# Tuning a nanobody against a Pam3 gp18 domain protein

The starting design was a 125-residue nanobody whose CDR2 lay against target strands and whose CDR3 ran along neighbouring loops. Its target was a Cyanophage baseplate Pam3 plug gp18 domain-containing protein from Pseudomonadota.

Target sequence: MATYEIPLSPSNQRFKVTLNGIAYQLSLVWRNSSIGGWYLDIAQPDGTPLVTGIPLTLGTSIIEQYQHKIPGQLFVITRDGQNPTFDGLGTTTKLYWVDP

Starting nanobody: QLQLQESGPGLVKPSETLSLTCTVSGGSVSNRRYLWGWIRQPPGKGLEWIGHILQGGIADYNPSLENRVTISVDTSKNQFSLKLSSVTAADTAVYYCARRRIGSGSSDPLHYDYRGQGTLVTVSS

Folding the sequences together gives this model.
């Protein structure tokens, strides 16, 4: 069982990553709603969507209900225990992958 | 009632690993609404945040300590633990375990709703 950080920066971004031997494309976008937040889209490497619009929140895996599409876990942790801020992504807000 | 109790050796030799356990009673380390943390207070100084952990095992640490610190959780024993490697006299402090509710409204990493009594760990030859 392997656990590792997915490195991020405080900007909208899209990149490819291999998780549990499977390649994905991840997209992070900040949405300027009244509450604000970082959102994750997960796609196949060619851009075919798997799951879209996943809010980055603390607690349980943010993909807990999507195991049939994406085997594994993604956890968000923040230094202050609050939901992510725009500027904190990659530093005070971290995203971790855990193999199934 | 929730109780947090630190346990572990009170004396650790320089260069060795400081190891502490927090035993939780009256509540569960498996509760996904909480972060479980360690803080310390060196003699004559203020509180310093060491780090905290989610029930699933993912932790975040004070950047000044992250190369030497590990926090882990053992849900079967209802415990979480601290290991701090390569200690020096500067690591002498009262160590506290603590619980924080996720989303509590405070950005202060020392803001905890429950804290143990603390245990003094002295690093000395």
């Amino acid at each position: 069982m392997a656990t590792y950080e997915i490195p991020l920066s405080p900007s909208n971004q899209r990149f490819k990553v291999t998780l549990n031997g499977i390649a994905y494309q991840l997209s992070l976008v900040w949405r300027n709603s009244s509450i604000g937040g970082w959102y994750l889209d997960i796609a196949q490497p060619d851009g075919t969507p798997l799951v879209t619009g996943i809010p980055l929140t603390l607690g349980t895996s943010i993909i807990e209900q999507y195991q049939h599409k994406i085997p594994g876990q993604l956890f968000v942790i923040t230094r202050d225990g609050q939901n992510p801020t725009f500027d904190g992504l990659g530093t005070t807000t971290k995203l971790y992958w855990v193999d199934p | 009632q929730l109780q947090l109790q630190e346990s572990g050796p009170g004396l650790v030799k320089p260069s060795e690993t400081l190891s502490l356990t927090c035993t939780v009673s009256g509540g569960s380390v498996s509760n996904r609404r909480y972060l479980w943390g360690w803080i310390r207070q060196p003699p004559g100084k203020g509180l310093e945040w060491i780090g905290h952990i989610l029930q699933g095992g993912i932790a975040d640490y004070n950047p000044s300590l992250e190369n030497r610190v590990t926090i882990s959780v053992d849900t079967s024993k209802n415990q979480f633990s601290l290991k701090l490697s390569s200690v020096t006299a500067a690591d002498t402090a009262v160590y506290y375990c603590a619980r924080r509710r996720i989303g509590s409204g405070s950005s202060d990493p020392l803001h905890y709703d429950y804290r143990g009594q603390g245990t003094l760990v002295t690093v000395s030859s």

Numbering is sequential along each chain, with no antibody scheme. In CDR2, His52, Leu54, Ile58 and Asp60 gathered around target Ile77, while CDR3 hydrogen-bonded to target Asp80, Gly81 and Gln82. Nothing here was measured; every structure and outcome was computed. Each mutant was made from the best nanobody so far, the running best, and compared with it.

## 1. Ile58 to Leu

The Leu58 form of the binder was predicted to grip the target far less tightly. Ile58 had rested against target Phe75, Ile77 and Tyr96, whereas the mutant could not be placed reliably. Leucine is just as large but branches differently, so this hydrophobic patch probably selected for shape.

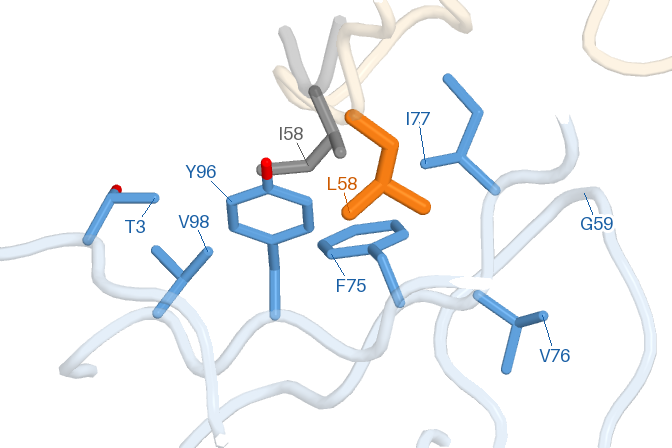
Ile58 to Leu, overlaid on the earlier pose near target Phe75, Ile77 and Tyr96, with the old side chain gray, the new one orange and target residues blue. In every panel, a dashed line is a polar contact in that particular model; the text follows the consensus of the predictions, so the two can differ.

## 2. Asp60 to Glu

The modelled interaction of the Glu60 mutant lost strength against the running best. Asp60 had formed salt bridges with target Arg79 and Lys94. The longer glutamate still touched both but bridged only to Lys94, suggesting that the charge needed to sit where Arg79 could pair with it.

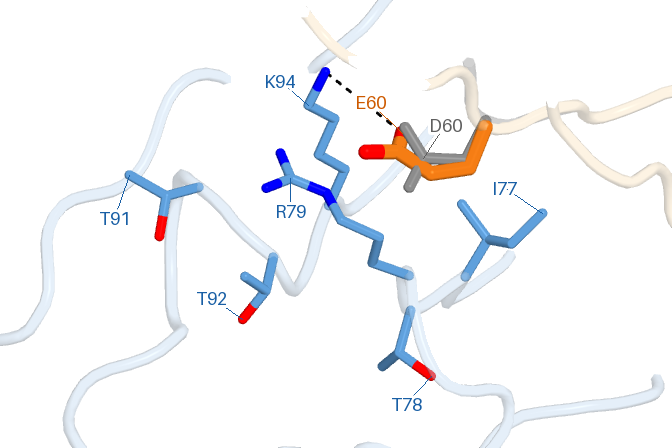
Asp60 to Glu beside target Ile77, Arg79 and Lys94.

## 3. Asp60 to Gly

For Asp60 to Gly, predicted binding was far lower. No dependable pose emerged. Glycine has no side chain to lean on target Ile77 or pair with target Arg79 and Lys94, which plausibly explains the loss.

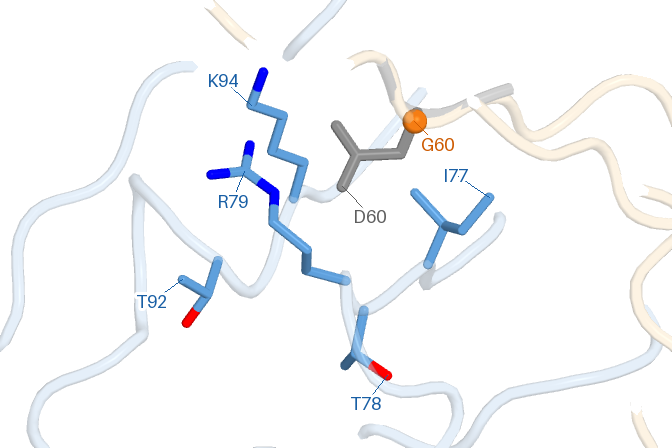
Asp60 to Gly, overlaid on the earlier pose near target Ile77, Arg79 and Lys94.

## 4. Ser104 to Asp and Pro109 to Leu

Against the target, this double mutant was predicted to perform better, and it became the running best. In CDR3, Ser104 had only grazed target Gln82, whereas Asp104 hydrogen-bonded to it through both backbone and side chain. Pro109 had just brushed target Arg79, whereas Leu109 settled against Arg79 and Asp80. Meanwhile, binder Arg100 lost its packing on target Asp80. Either substitution, or both, could have supplied the gain.

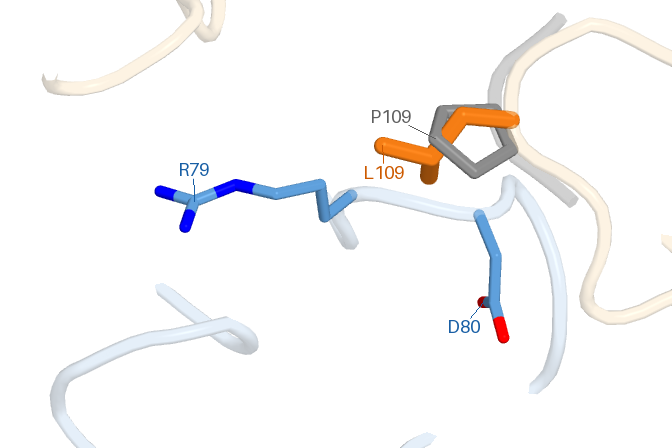
Pro109 to Leu beside target Arg79 and Asp80.

## 5. Ser107 to Thr

The Thr107 form was predicted to grip the target more tightly and was carried forward. Both residues made only glancing contact with target Asp80, so the contacts did not explain the gain. Threonine's branched side chain may have steadied CDR3.

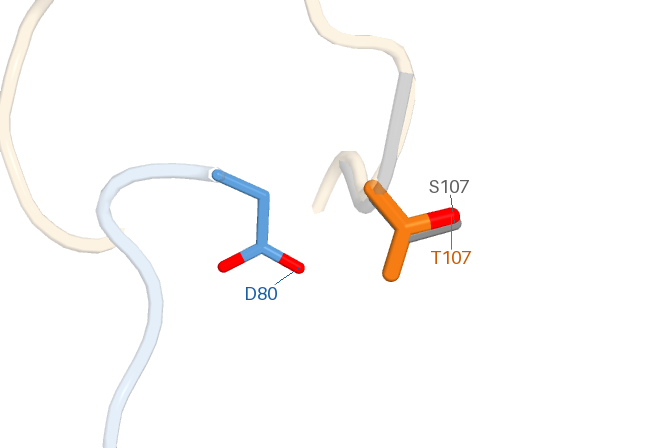
Ser107 to Thr beside target Asp80.

## 6. Ile102 to Phe

The computed interaction of the Phe102 mutant lost a great deal of strength against the running best. Ile102, in CDR3, had nestled against target Leu58, and the mutant had no convincing placement. A rigid aromatic ring may have been too bulky for that aliphatic contact.

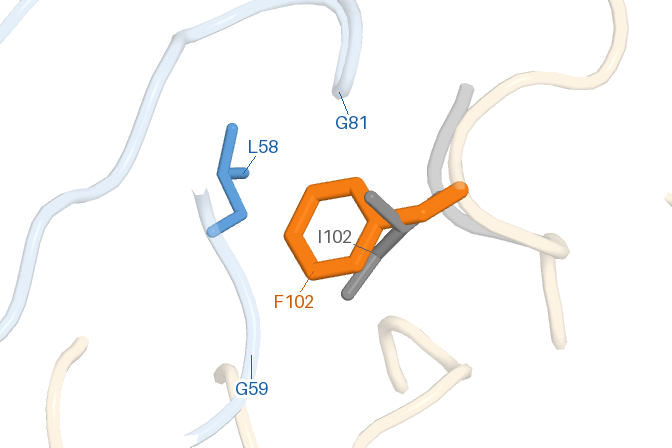
Ile102 to Phe, overlaid on the earlier pose near target Leu58, Gly59 and Gly81.

## 7. Asp104 to Tyr and Ser106 to Arg

For this pair of substitutions, predicted binding was much lower. Both original residues had hydrogen-bonded to target Gln82, and the mutant's pose was uncertain. Added bulk or the shift toward positive charge could have disturbed the loop, but neither substitution could be blamed alone.

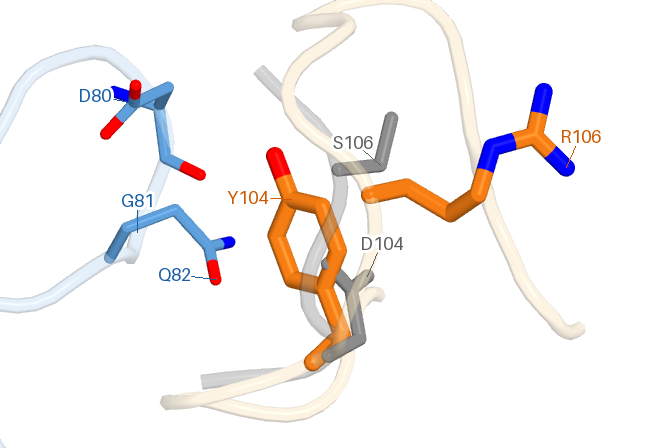
Asp104 to Tyr and Ser106 to Arg, overlaid on the earlier pose near target Asp80, Gly81 and Gln82.

## 8. Thr107 to Gly

Against the target, the Gly107 mutant was predicted to perform far worse than the running best. It gave no trustworthy pose, although Thr107 had hardly touched target Asp80. With threonine ahead of both serine and flexible glycine, a role in restraining the loop seemed plausible.

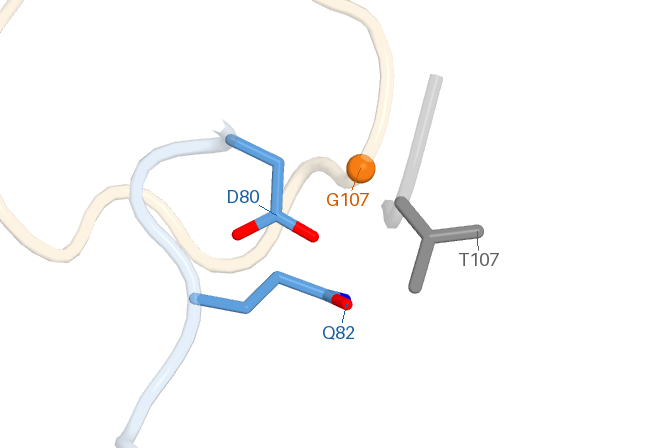
Thr107 to Gly near target Asp80 and Gln82.

## 9. Arg100 to Lys

The Lys100 form was predicted to grip the target about as tightly, and Arg100 stayed. Arginine's hydrogen bond to the backbone of target Asp80 gave way to faint contacts with Asp80 and Gln82, while binder Thr107 now packed against Asp80. The bond appeared either dispensable or compensated.

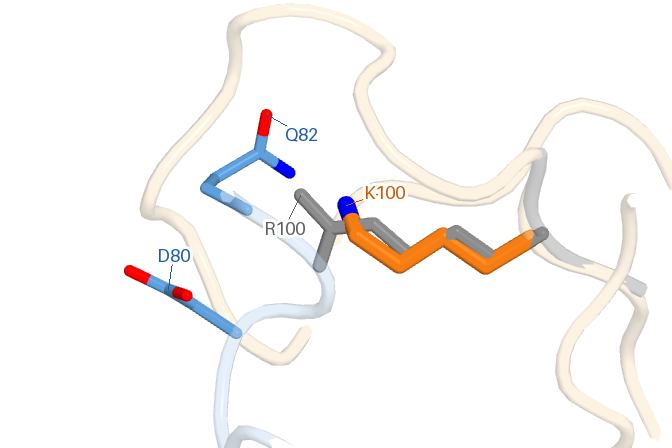
Arg100 to Lys near target Asp80 and Gln82.

## 10. Asp104 to Ser

The modelled interaction of the Ser104 mutant weakened sharply against the running best. This reversion removed the carboxylate that had bonded to target Gln82 and left no reliable pose. It showed that Asp104 mattered alongside Thr107 and Leu109. The starting design had docked with serine here, so the effect probably depended on the surrounding loop.

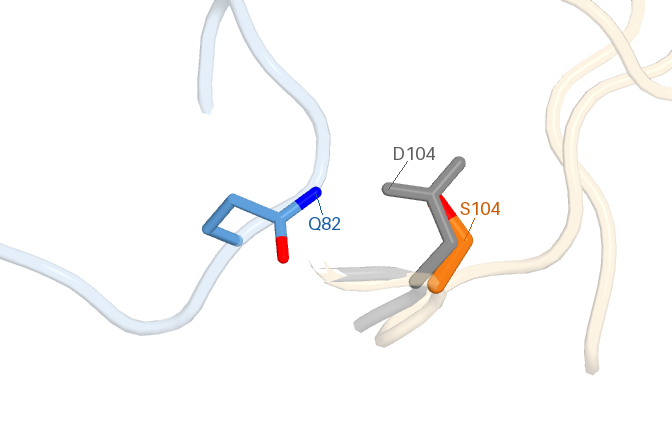
Asp104 to Ser, overlaid on the earlier pose near target Gln82.

## 11. Gly56 to Val

For Gly56 to Val, predicted binding was higher, giving a new running best. In CDR2, glycine had scarcely reached target Phe75, whereas valine packed against it, probably burying more hydrophobic surface. The gain came despite binder Asp60 losing its salt bridge to target Lys94.

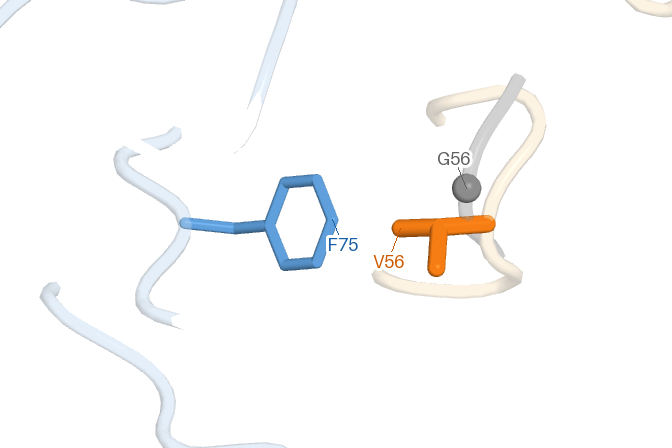
Gly56 to Val beside target Phe75.

## 12. Gly105 to Phe

Against the target, the Phe105 mutant was predicted to perform worse than the running best. Position 105 kept its backbone hydrogen bond to target Gln82, but neighbouring Asp104 lost its own backbone bond to that residue. Binder Arg100 regained packing on target Asp80, evidently too little to compensate. Glycine may have allowed a turn that phenylalanine strained.

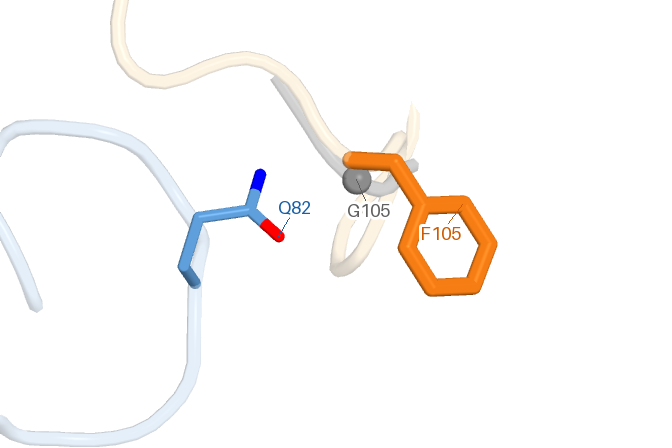
Gly105 to Phe beside target Gln82.

## 13. Val56 to Ile

The Ile56 form was predicted to hold the target about as tightly, so Val56 remained. Isoleucine kept the contact with target Phe75 and also reached target Met1, with no evident benefit.

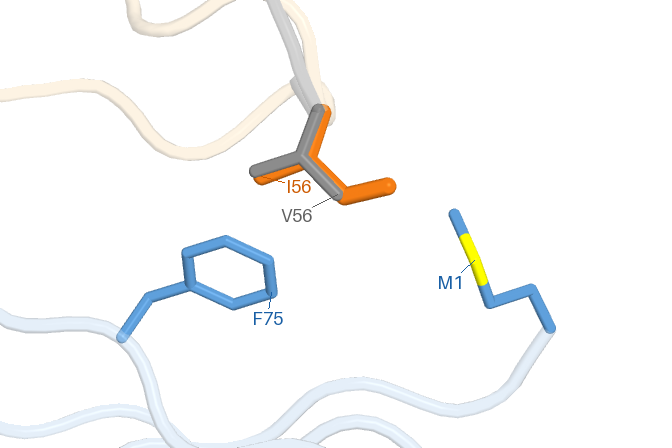
Val56 to Ile near target Met1 and Phe75.

## 14. Asp60 to Gln

The computed interaction of the Gln60 mutant lost strength against the running best. Glutamine lay against target Ile77, Thr78 and Arg79 and hydrogen-bonded to the backbones of target Arg79, Thr91 and Thr92. Being neutral, it gave up the Arg79 salt bridge, which apparently mattered more than the added contacts.

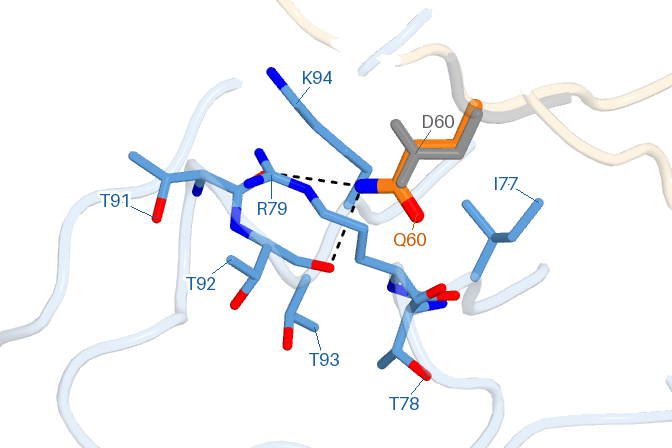
Asp60 to Gln among target Ile77, Thr78, Arg79, Thr91 and Thr92.

## 15. Val56 to Trp

For Val56 to Trp, predicted binding was roughly steady, and valine was retained. Tryptophan touched target Gly59 and Thr60 as well as Phe75. Binder Leu54 also met target Leu58, and binder Asp60 recovered its bridge to target Lys94. Once Phe75 was covered, further contact seemed to add little.

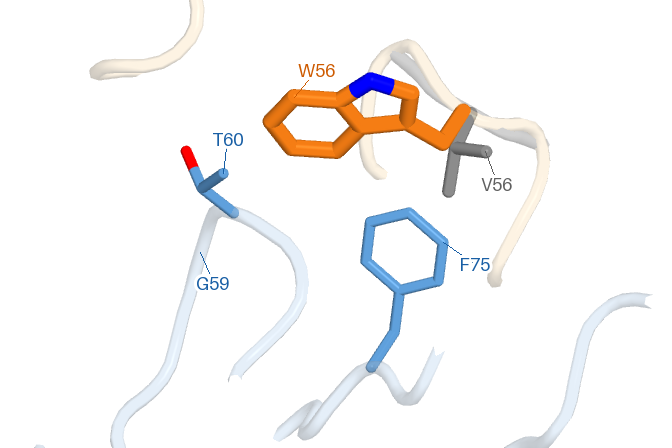
Val56 to Trp near target Gly59, Thr60 and Phe75.

## 16. Tyr61 to Val and Leu109 to Ile

Against the target, this double mutant was predicted to perform on par with the running best, and it was not adopted. Binder position 61 skimmed target Arg79 either way, and Ile109 rested on target Arg79 and Asp80 as leucine had, consistent with the unchanged outcome.

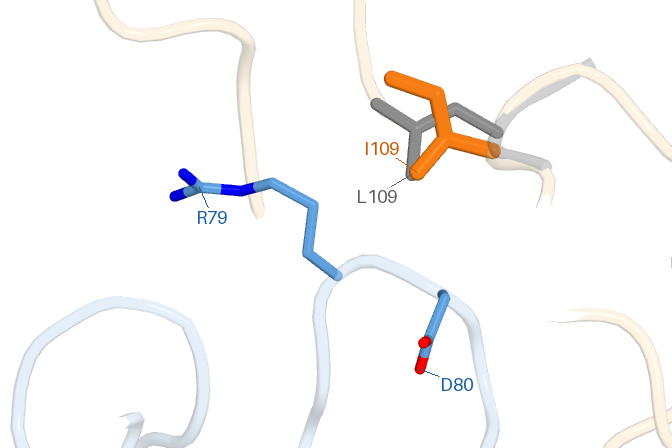
Leu109 to Ile beside target Arg79 and Asp80.

## The final design and what the target wants

The overall best was mutant 11, carrying Gly56 to Val, Ser104 to Asp, Ser107 to Thr and Pro109 to Leu.

Final nanobody: QLQLQESGPGLVKPSETLSLTCTVSGGSVSNRRYLWGWIRQPPGKGLEWIGHILQVGIADYNPSLENRVTISVDTSKNQFSLKLSSVTAADTAVYYCARRRIGDGSTDLLHYDYRGQGTLVTVSS

It was predicted to bind far better than the starting design. Its confidently modelled interface also included binder Leu35 against target Ile77 and a salt bridge from binder Arg32 to target Glu64.

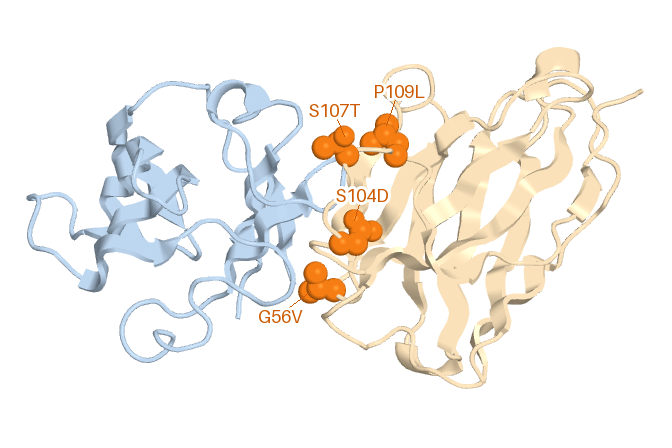
The final complex, with the target pale blue, the binder pale orange and side chains that differ from the start as orange spheres.

The predictions favored hydrophobic cover over target Phe75, Ile77 and Tyr96. That meant isoleucine at binder position 58 and a nonpolar side chain at 56, where valine was enough. They also favored binder Asp60, whose short acidic side chain paired with target Arg79, while its bridge to target Lys94 looked optional.

In CDR3, they favored Ile102 against target Leu58, Asp104 and Gly105 beside target Gln82, and threonine at 107. Arginine or lysine served at binder position 100. Leucine or isoleucine fitted at 109, though that position was never changed alone.

The binder changes to avoid, by these predictions, were leucine at 58, a longer or uncharged residue at 60, phenylalanine at 102 or 105, loss of Asp104, and glycine at 107.